# Designing a minibinder against a DUF5615 domain-containing protein

The target is a DUF5615 domain-containing protein from the Patescibacteria group.

Target sequence: MAPKRRRYRFKLLLDENFPSRKKLVRLNNRYDVKHITEDVGLSGISDAKVCAYAKKEQRILVTFNVKHFRNQHFITSSFGIIGVSTNFTNDQIDKKLSSFLSKKTPNILRRRYHYIRSD

Starting binder: QDIVLSPLLQRRNNFYLDLIDRTQSARDHAATDFVTAKFNDFLDRVAAGEPDDAFDEDDFAFLQ

Predicted starting complex, target first:
């Protein structure tokens, strides 16, 4: 309950297939992170409900699979979507996503899609 | 602010997302970067209320 007195630069929502925020320690310590199944308790839900929650909570959606949102009108009204390659370890996701966000502001990410890939 | 896409703009939105998914699955990083940049240009025009006159499927023919 203490988080309401802290200000985080970013609020993130991890998609169902994404690793637990507990395995993304850097990200979880630096930002307001929720996982749709572990923290919100929504499993096997429609993409529309994921999008509605992200919009309601003003969260950037983080996903392995951006095609889930092709029919939702979501991206143009979103706080941002970050796609991540599926070939990363949890530690690599943690480092790359945290590094990416450290160089960004919410306004730059809003209504946009960004992709984090291997080099 | 919610922006509702016309049927035409929704089709273009889905065209971009399908290409991003295909190029990511193929691990074609240069193609993914290209499509992503064009998609974000599209999203900027939608947010500004501008006509999407710049859309041209031929710009992506080399990926198909």
């Amino acid at each position: 309950m203490a988080p309401k007195r802290r200000r985080y630069r970013f609020k993130l929502l991890l998609d169902e297939n994404f690793p637990s925020r507990k395995k993304l320690v850097r990200l979880n310590n630096r930002y307001d992170v929720k996982h749709i199944t572990e923290d919100v308790g929504l499993s096997g839900i429609s993409d529309a409900k994921v999008c509605a929650y992200a919009k309601k909570e003003q969260r950037i959606l983080v996903t392995f699979n951006v095609k889930h949102f092709r029919n939702q009108h979501f991206i143009t009204s979103s706080f941002g979507i970050i796609g991540v390659s599926t070939n990363f370890t949890n530690d690599q996701i943690d480092k790359k996503l945290s590094s990416f966000l450290s160089k960004k502001t919410p306004n730059i990410l809003r209504r946009r899609y960004h992709y984090i890939r291997s080099d | 602010q919610d922006i509702v896409l016309s049927p035409l703009l929704q089709r273009r939105n889905n065209f971009y997302l399908d290409l991003i998914d295909r190029t990511q699955s193929a691990r074609d990083h240069a193609a993914t970067d290209f499509v992503t940049a064009k998609f974000n240009d599209f999203l900027d025009r939608v947010a500004a209320g501008e006509p999407d006159d710049a859309f041209d499927e031929d710009d992506f023919a080399f990926l198909q």

Nothing here is measured: all structures and effects on binding are computed predictions.

## 1. What does Gln10→Asp/Asp21→Gln/Val46→Ala do to the binder?

The modelled interaction stays about the same, so the starting design is retained. In the binder's first helix, position 10 loses its hydrogen bonds to target Arg70 and His73, while position 21 trades a salt bridge with target Lys67 for hydrogen bonds to the nearby backbone. In the second helix, position 46 lets go of target Thr76. Gains and losses may cancel.

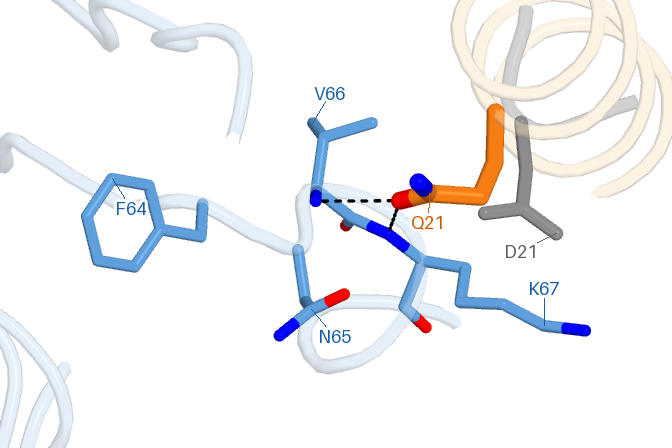
Asp21→Gln, with the old side chain gray, the new one orange, and target Asn65, Val66 and Lys67 blue. These views use one predicted model apiece and draw its polar contacts as dashes; a bond that most other predictions lack is treated as absent in the text.

## 2. How does Leu17→Arg fare in the first helix?

It is expected to reduce affinity sharply and is dropped. The leucine rests against target Val66, Arg70 and Ile75. The variant cannot be placed reliably, but a positive charge plausibly suits neither the hydrophobic side chains nor the neighboring arginine.

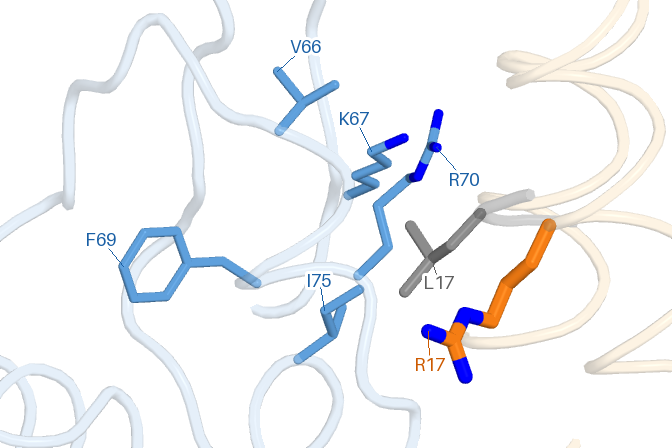
Leu17→Arg beside target Val66, Arg70 and Ile75.

## 3. What follows from Asn14→Tyr/Gln24→Arg/Phe39→Trp?

The modelled interaction gets much weaker. Originally, binder Asn14 and Gln24 in the first helix hydrogen-bond to target Asn71 and Tyr113 respectively, and binder Phe39 in the second meets target Ile75 and Tyr113. Larger side chains could crowd these sites, but the variant's position is uncertain and no single substitution can be blamed.

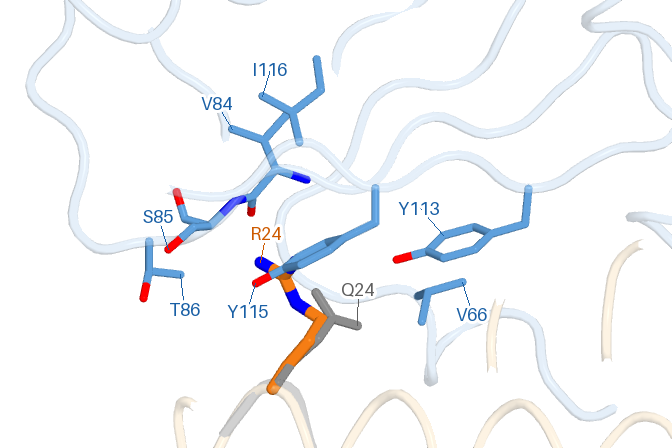
Gln24→Arg, overlaid on the earlier design's pose, near target Tyr113 and Tyr115.

## 4. Does Asn40→Gln matter in the second helix?

Yes, a large reduction in affinity is expected. The asparagine lies against target Arg112 and hydrogen-bonds to the backbone of target Tyr113. Glutamine carries the same amide one carbon farther out, which may spoil that fit, though no dependable structure is available to confirm it.

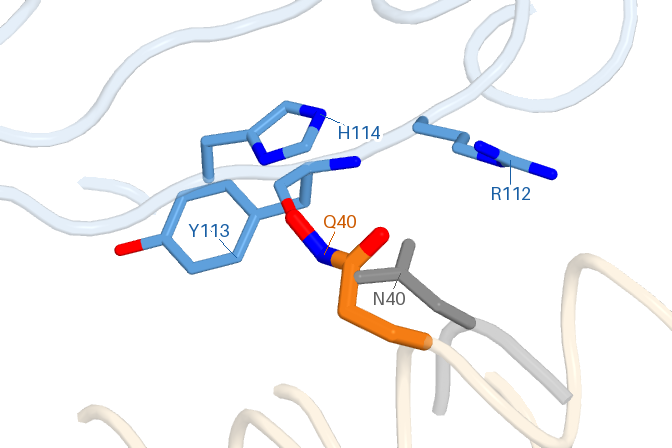
Asn40→Gln with target Arg112, Tyr113 and His114.

## 5. What is the effect of Asp2→Glu/Asp44→Ala?

Predicted affinity hardly moves, and the starting binder remains the best design so far. In the binder's opening loop, Glu2 preserves the salt bridge to target Lys55. In its second helix, Ala44 gives up the bridge to target Arg112, suggesting that this pairing is dispensable here.

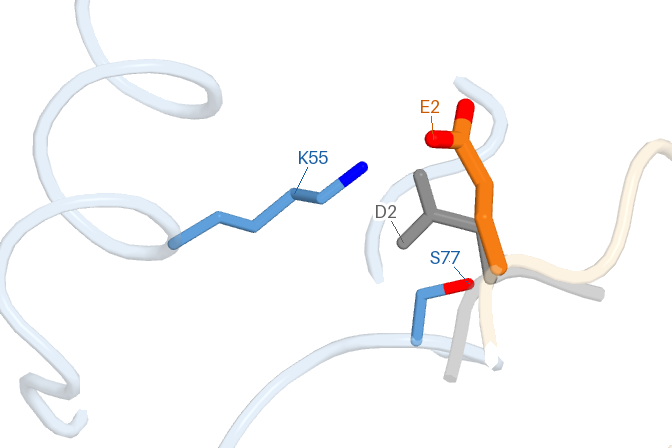
Asp2→Glu near target Lys55 and Ser77.

## 6. What happens with His29→Asp in the second helix?

The modelled interaction gets much stronger, and the substitution is carried forward. Histidine simply leans on target Arg117. Aspartate forms a salt bridge with it, and the residue also hydrogen-bonds to target Tyr115, Ser118 and Asp119. A short, negatively charged side chain seems well matched to the arginine and hydrogen-bond donors at the target's C-terminal end.

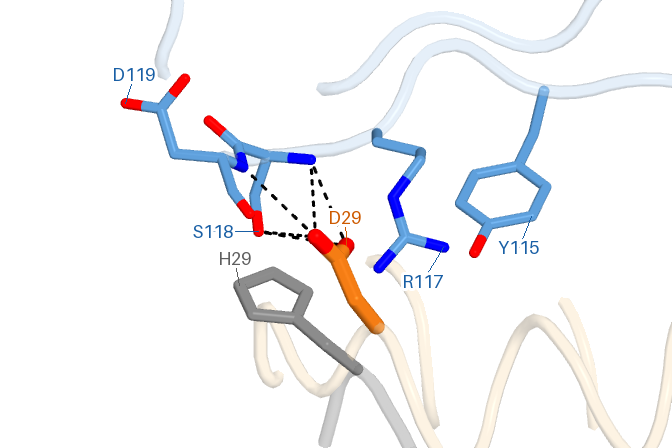
His29→Asp among target Tyr115, Arg117, Ser118 and Asp119.

## 7. How does Asp29→His/Thr32→Val compare?

This second-helix pair is expected to reduce affinity and is not kept. Histidine still reaches target Arg117 but lacks the salt bridge, while valine touches target Tyr115 as threonine does. The lost charge pairing is a plausible cause, although the valine may also contribute.

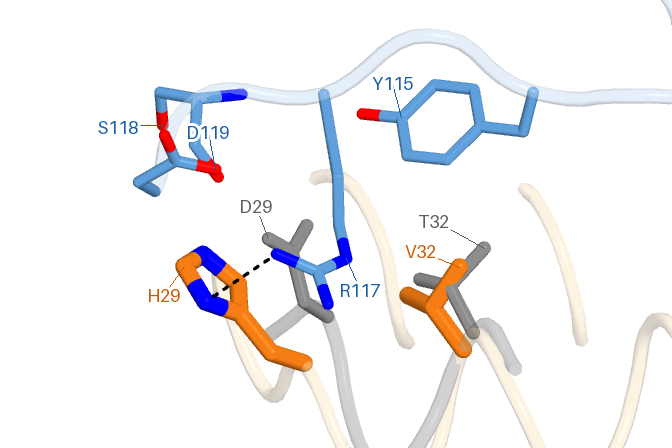
Asp29→His/Thr32→Val beside target Tyr115, Arg117 and Ser118.

## 8. What does Asn14→Asp change in the first helix?

The modelled interaction gets far weaker. Asparagine sits against target Arg70 and hydrogen-bonds to target Asn71, whereas aspartate only grazes them. The two are similar in size, so the site probably needs the amide, which can donate a hydrogen bond, more than a charge opposite to the arginine's.

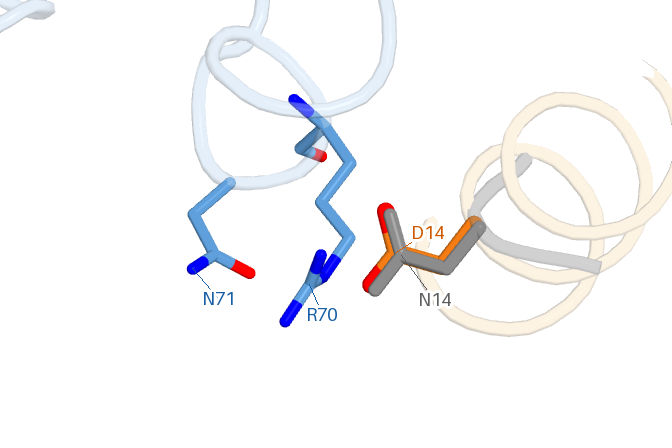
Asn14→Asp next to target Arg70 and Asn71.

## 9. Where does Asn13→Lys/Arg27→His/Thr36→Tyr lead?

Expected affinity is greatly reduced. The lysine, in the first helix, hydrogen-bonds to the target backbone, and the histidine, in the connecting loop, to target Asn87. The tyrosine, in the second helix, spreads from target Tyr113 onto His114 and Tyr115. However, binder Asn14 loses its hold on target Arg70 and Asn71, which may outweigh these additions.

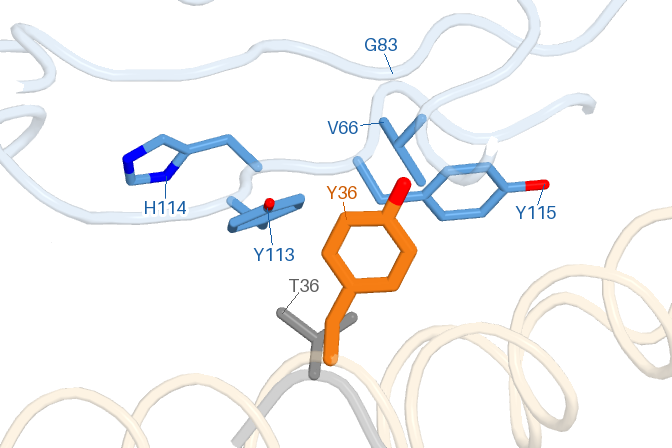
Thr36→Tyr alongside target Tyr113, His114 and Tyr115.

## 10. What comes of Leu5→Asn/Asp21→Tyr/Asp29→Gln?

The modelled interaction gets weaker. Position 5 in the binder's opening loop leaves target His73, and positions 21 and 29 lose their salt bridges to target Lys67 and Arg117. Less charge pairing with this basic surface could explain the decline, but so could the looser loop.

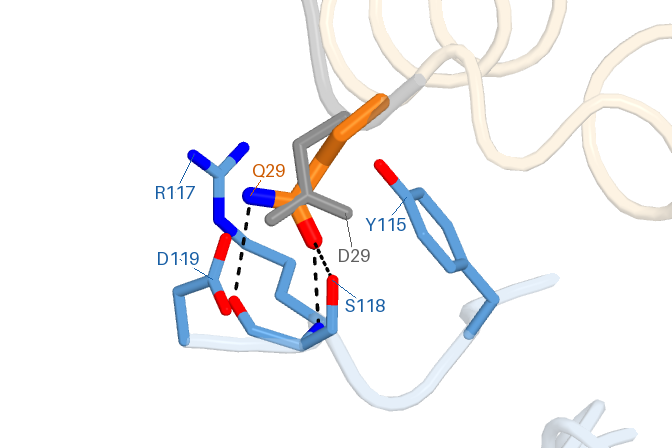
Asp29→Gln with target Tyr115, Arg117 and Ser118.

## 11. What does Thr32→Val do alone?

It is expected to reduce affinity, so it may share responsibility for trial 7. Both side chains contact target Tyr115, but with valine, binder Asp29 loses hydrogen bonds to target Tyr115 and Ser118. Threonine's hydroxyl may help keep this region aligned.

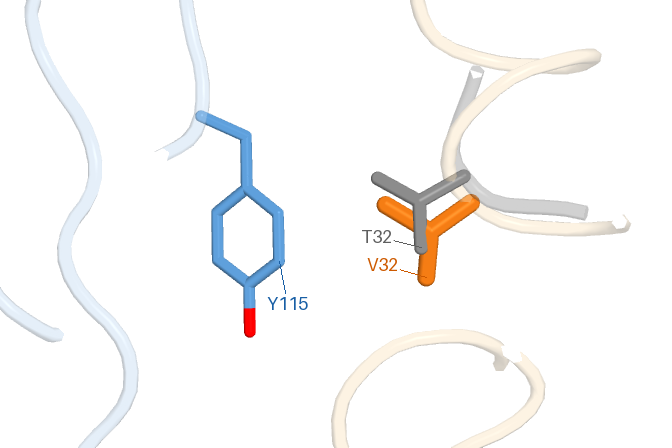
Thr32→Val against target Tyr115.

## 12. How does the binder respond to Ile20→Phe/Arg27→Gln/Thr36→Tyr?

Its modelled interaction gets much weaker. Beforehand, binder Ile20 and Thr36 meet target Tyr113 from separate helices, and binder Arg27 touches target Asn87. The variant has no trustworthy placement, so crowding by the new rings is only a guess. Tyrosine at position 36 also accompanies the large decline in trial 9.

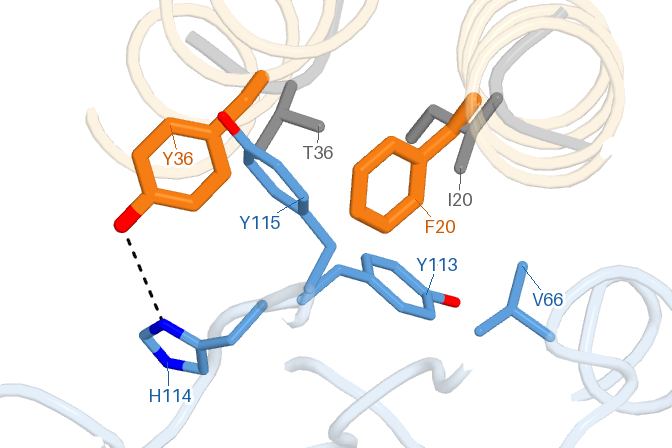
Ile20→Phe/Thr36→Tyr near target Val66, Tyr113 and Tyr115.

## 13. Does Ile3→Val make a difference in the opening loop?

Predicted affinity is essentially unchanged, and the best design so far still carries only His29→Asp. The smaller side chain leaves target Thr76 and just brushes target His73. Small gains along the first helix may compensate.

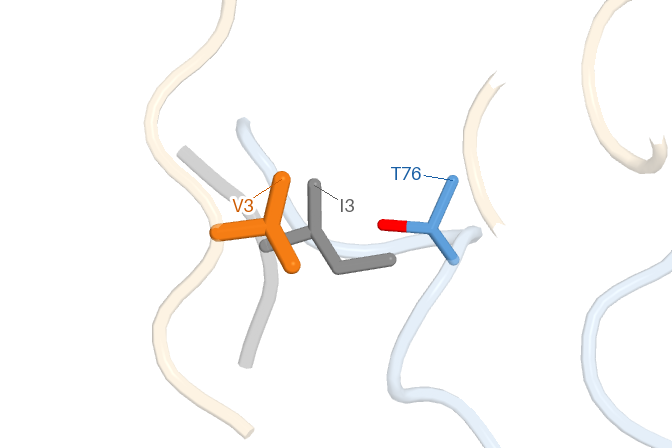
Ile3→Val near target Thr76.

## 14. What results from Leu5→Phe/Ile20→Leu?

The pair is expected to enhance affinity, and both substitutions are kept. In the opening loop, phenylalanine maintains contact with target His73 and extends to target Thr76. In the first helix, the new leucine stays against target Tyr113, while binder Leu17 gains contact with target Phe69. Improved packing is plausible, but neither substitution can be credited alone.

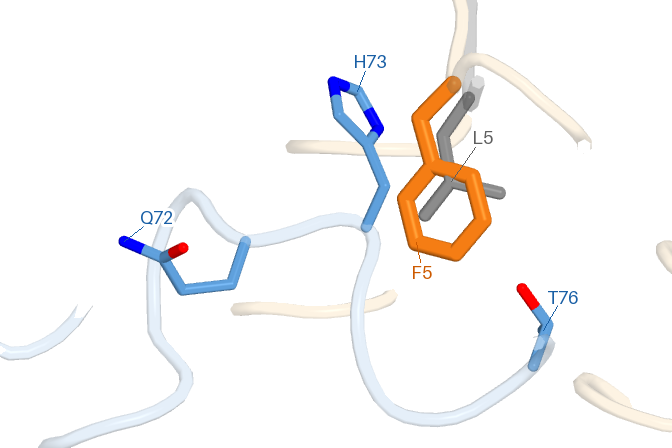
Leu5→Phe beside target Gln72, His73 and Thr76.

## 15. How does Asn14→Arg turn out?

The modelled interaction gets far weaker, so asparagine stays. Arginine still touches target Arg70 but loses the hydrogen bonds to target Asn71. Since aspartate also fares badly here, loss of the compact neutral amide is a likelier common explanation than charge repulsion.

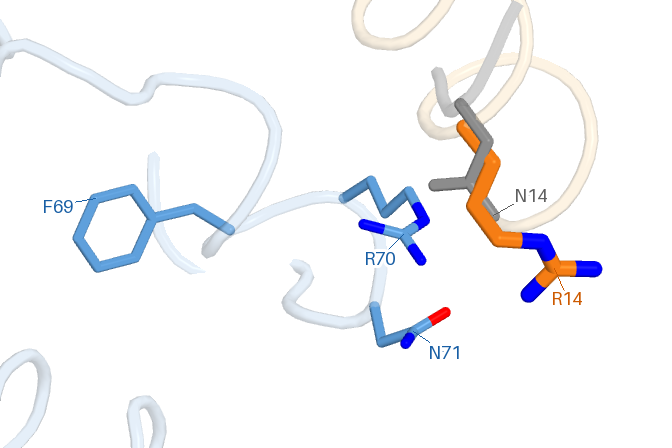
Asn14→Arg with target Phe69, Arg70 and Asn71.

## 16. What about Asn13→Leu/Leu17→Trp/Asp41→Ala?

The modelled interaction gets stronger, making this the best design so far. In the binder's first helix, Leu13 settles against target His73 and Thr76. Binder Trp17 spans target Val66, Phe69, Ile75, Ile81 and Tyr113, and hydrogen-bonds to the Phe69 backbone. Position 41, in the second helix, has no lasting target contact either way. Fuller coverage of the hydrophobic patch probably helps, though the individual effects are not separated.

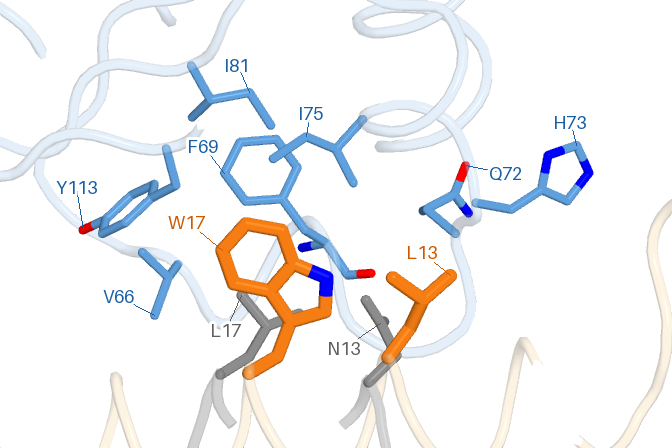
Asn13→Leu/Leu17→Trp among target Val66, Phe69, His73, Ile75, Ile81 and Tyr113.

## 17. What changes with Asp21→Ser/Arg27→His?

Expected affinity holds about level, and the pair is not adopted. Serine touches target Lys67 without a salt bridge. In the connecting loop, histidine hydrogen-bonds to target Asn87, replacing arginine's bonds to target Ser85 and Thr86. As in trial 1, the bridge from position 21 appears replaceable.

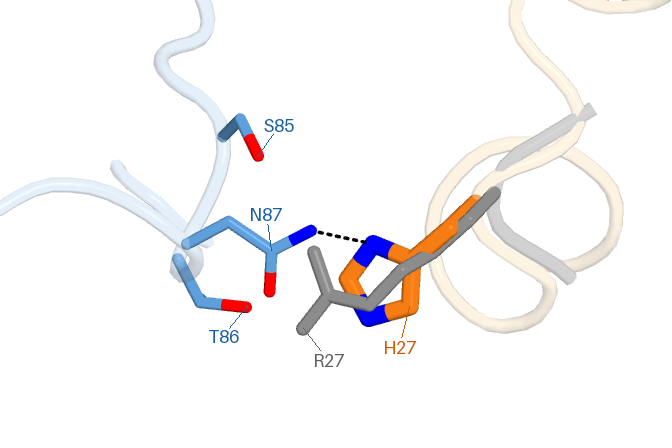
Arg27→His beside target Ser85, Thr86 and Asn87.

## Which design comes out best overall?

The design from trial 16 does, with a modelled interaction much stronger than the starting binder's. It carries Leu5→Phe/Asn13→Leu/Leu17→Trp/Ile20→Leu/His29→Asp/Asp41→Ala.

Final binder: QDIVFSPLLQRRLNFYWDLLDRTQSARDDAATDFVTAKFNAFLDRVAAGEPDDAFDEDDFAFLQ

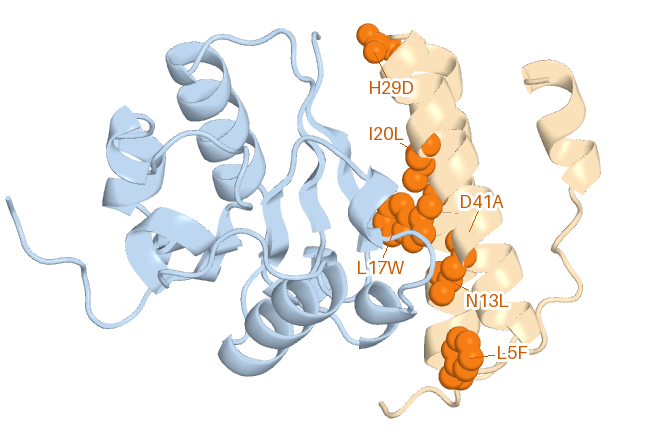
The final complex, with the target pale blue, the binder pale orange, and side chains that differ from the start as orange spheres.

## What does this target want from a binder?

The predictions favor a hydrophobic center, with binder Trp17, Leu20, Phe39 and Leu43 covering the patch around target Ile75 and Tyr113. Binder Phe5 and Leu13 extend this packing toward target His73. The new residues here arrive in groups, so their separate worth is uncertain.

Around that center, the predictions favor short polar side chains. Aspartate at binder position 29, facing target Arg117, gives the clearest single gain, although the final model shows only packing between them. Also favored are asparagine at 14 for target Asn71, asparagine at 40 for the backbone of target Tyr113, and threonine at 32 beside target Tyr115. The salt bridges from positions 21 and 44 seem less important.

The predictions argue against arginine at 17, a charge of either sign at 14, a longer amide at 40 and valine at 32. Tyrosine at 36 is also suspect, though it appears only in combinations.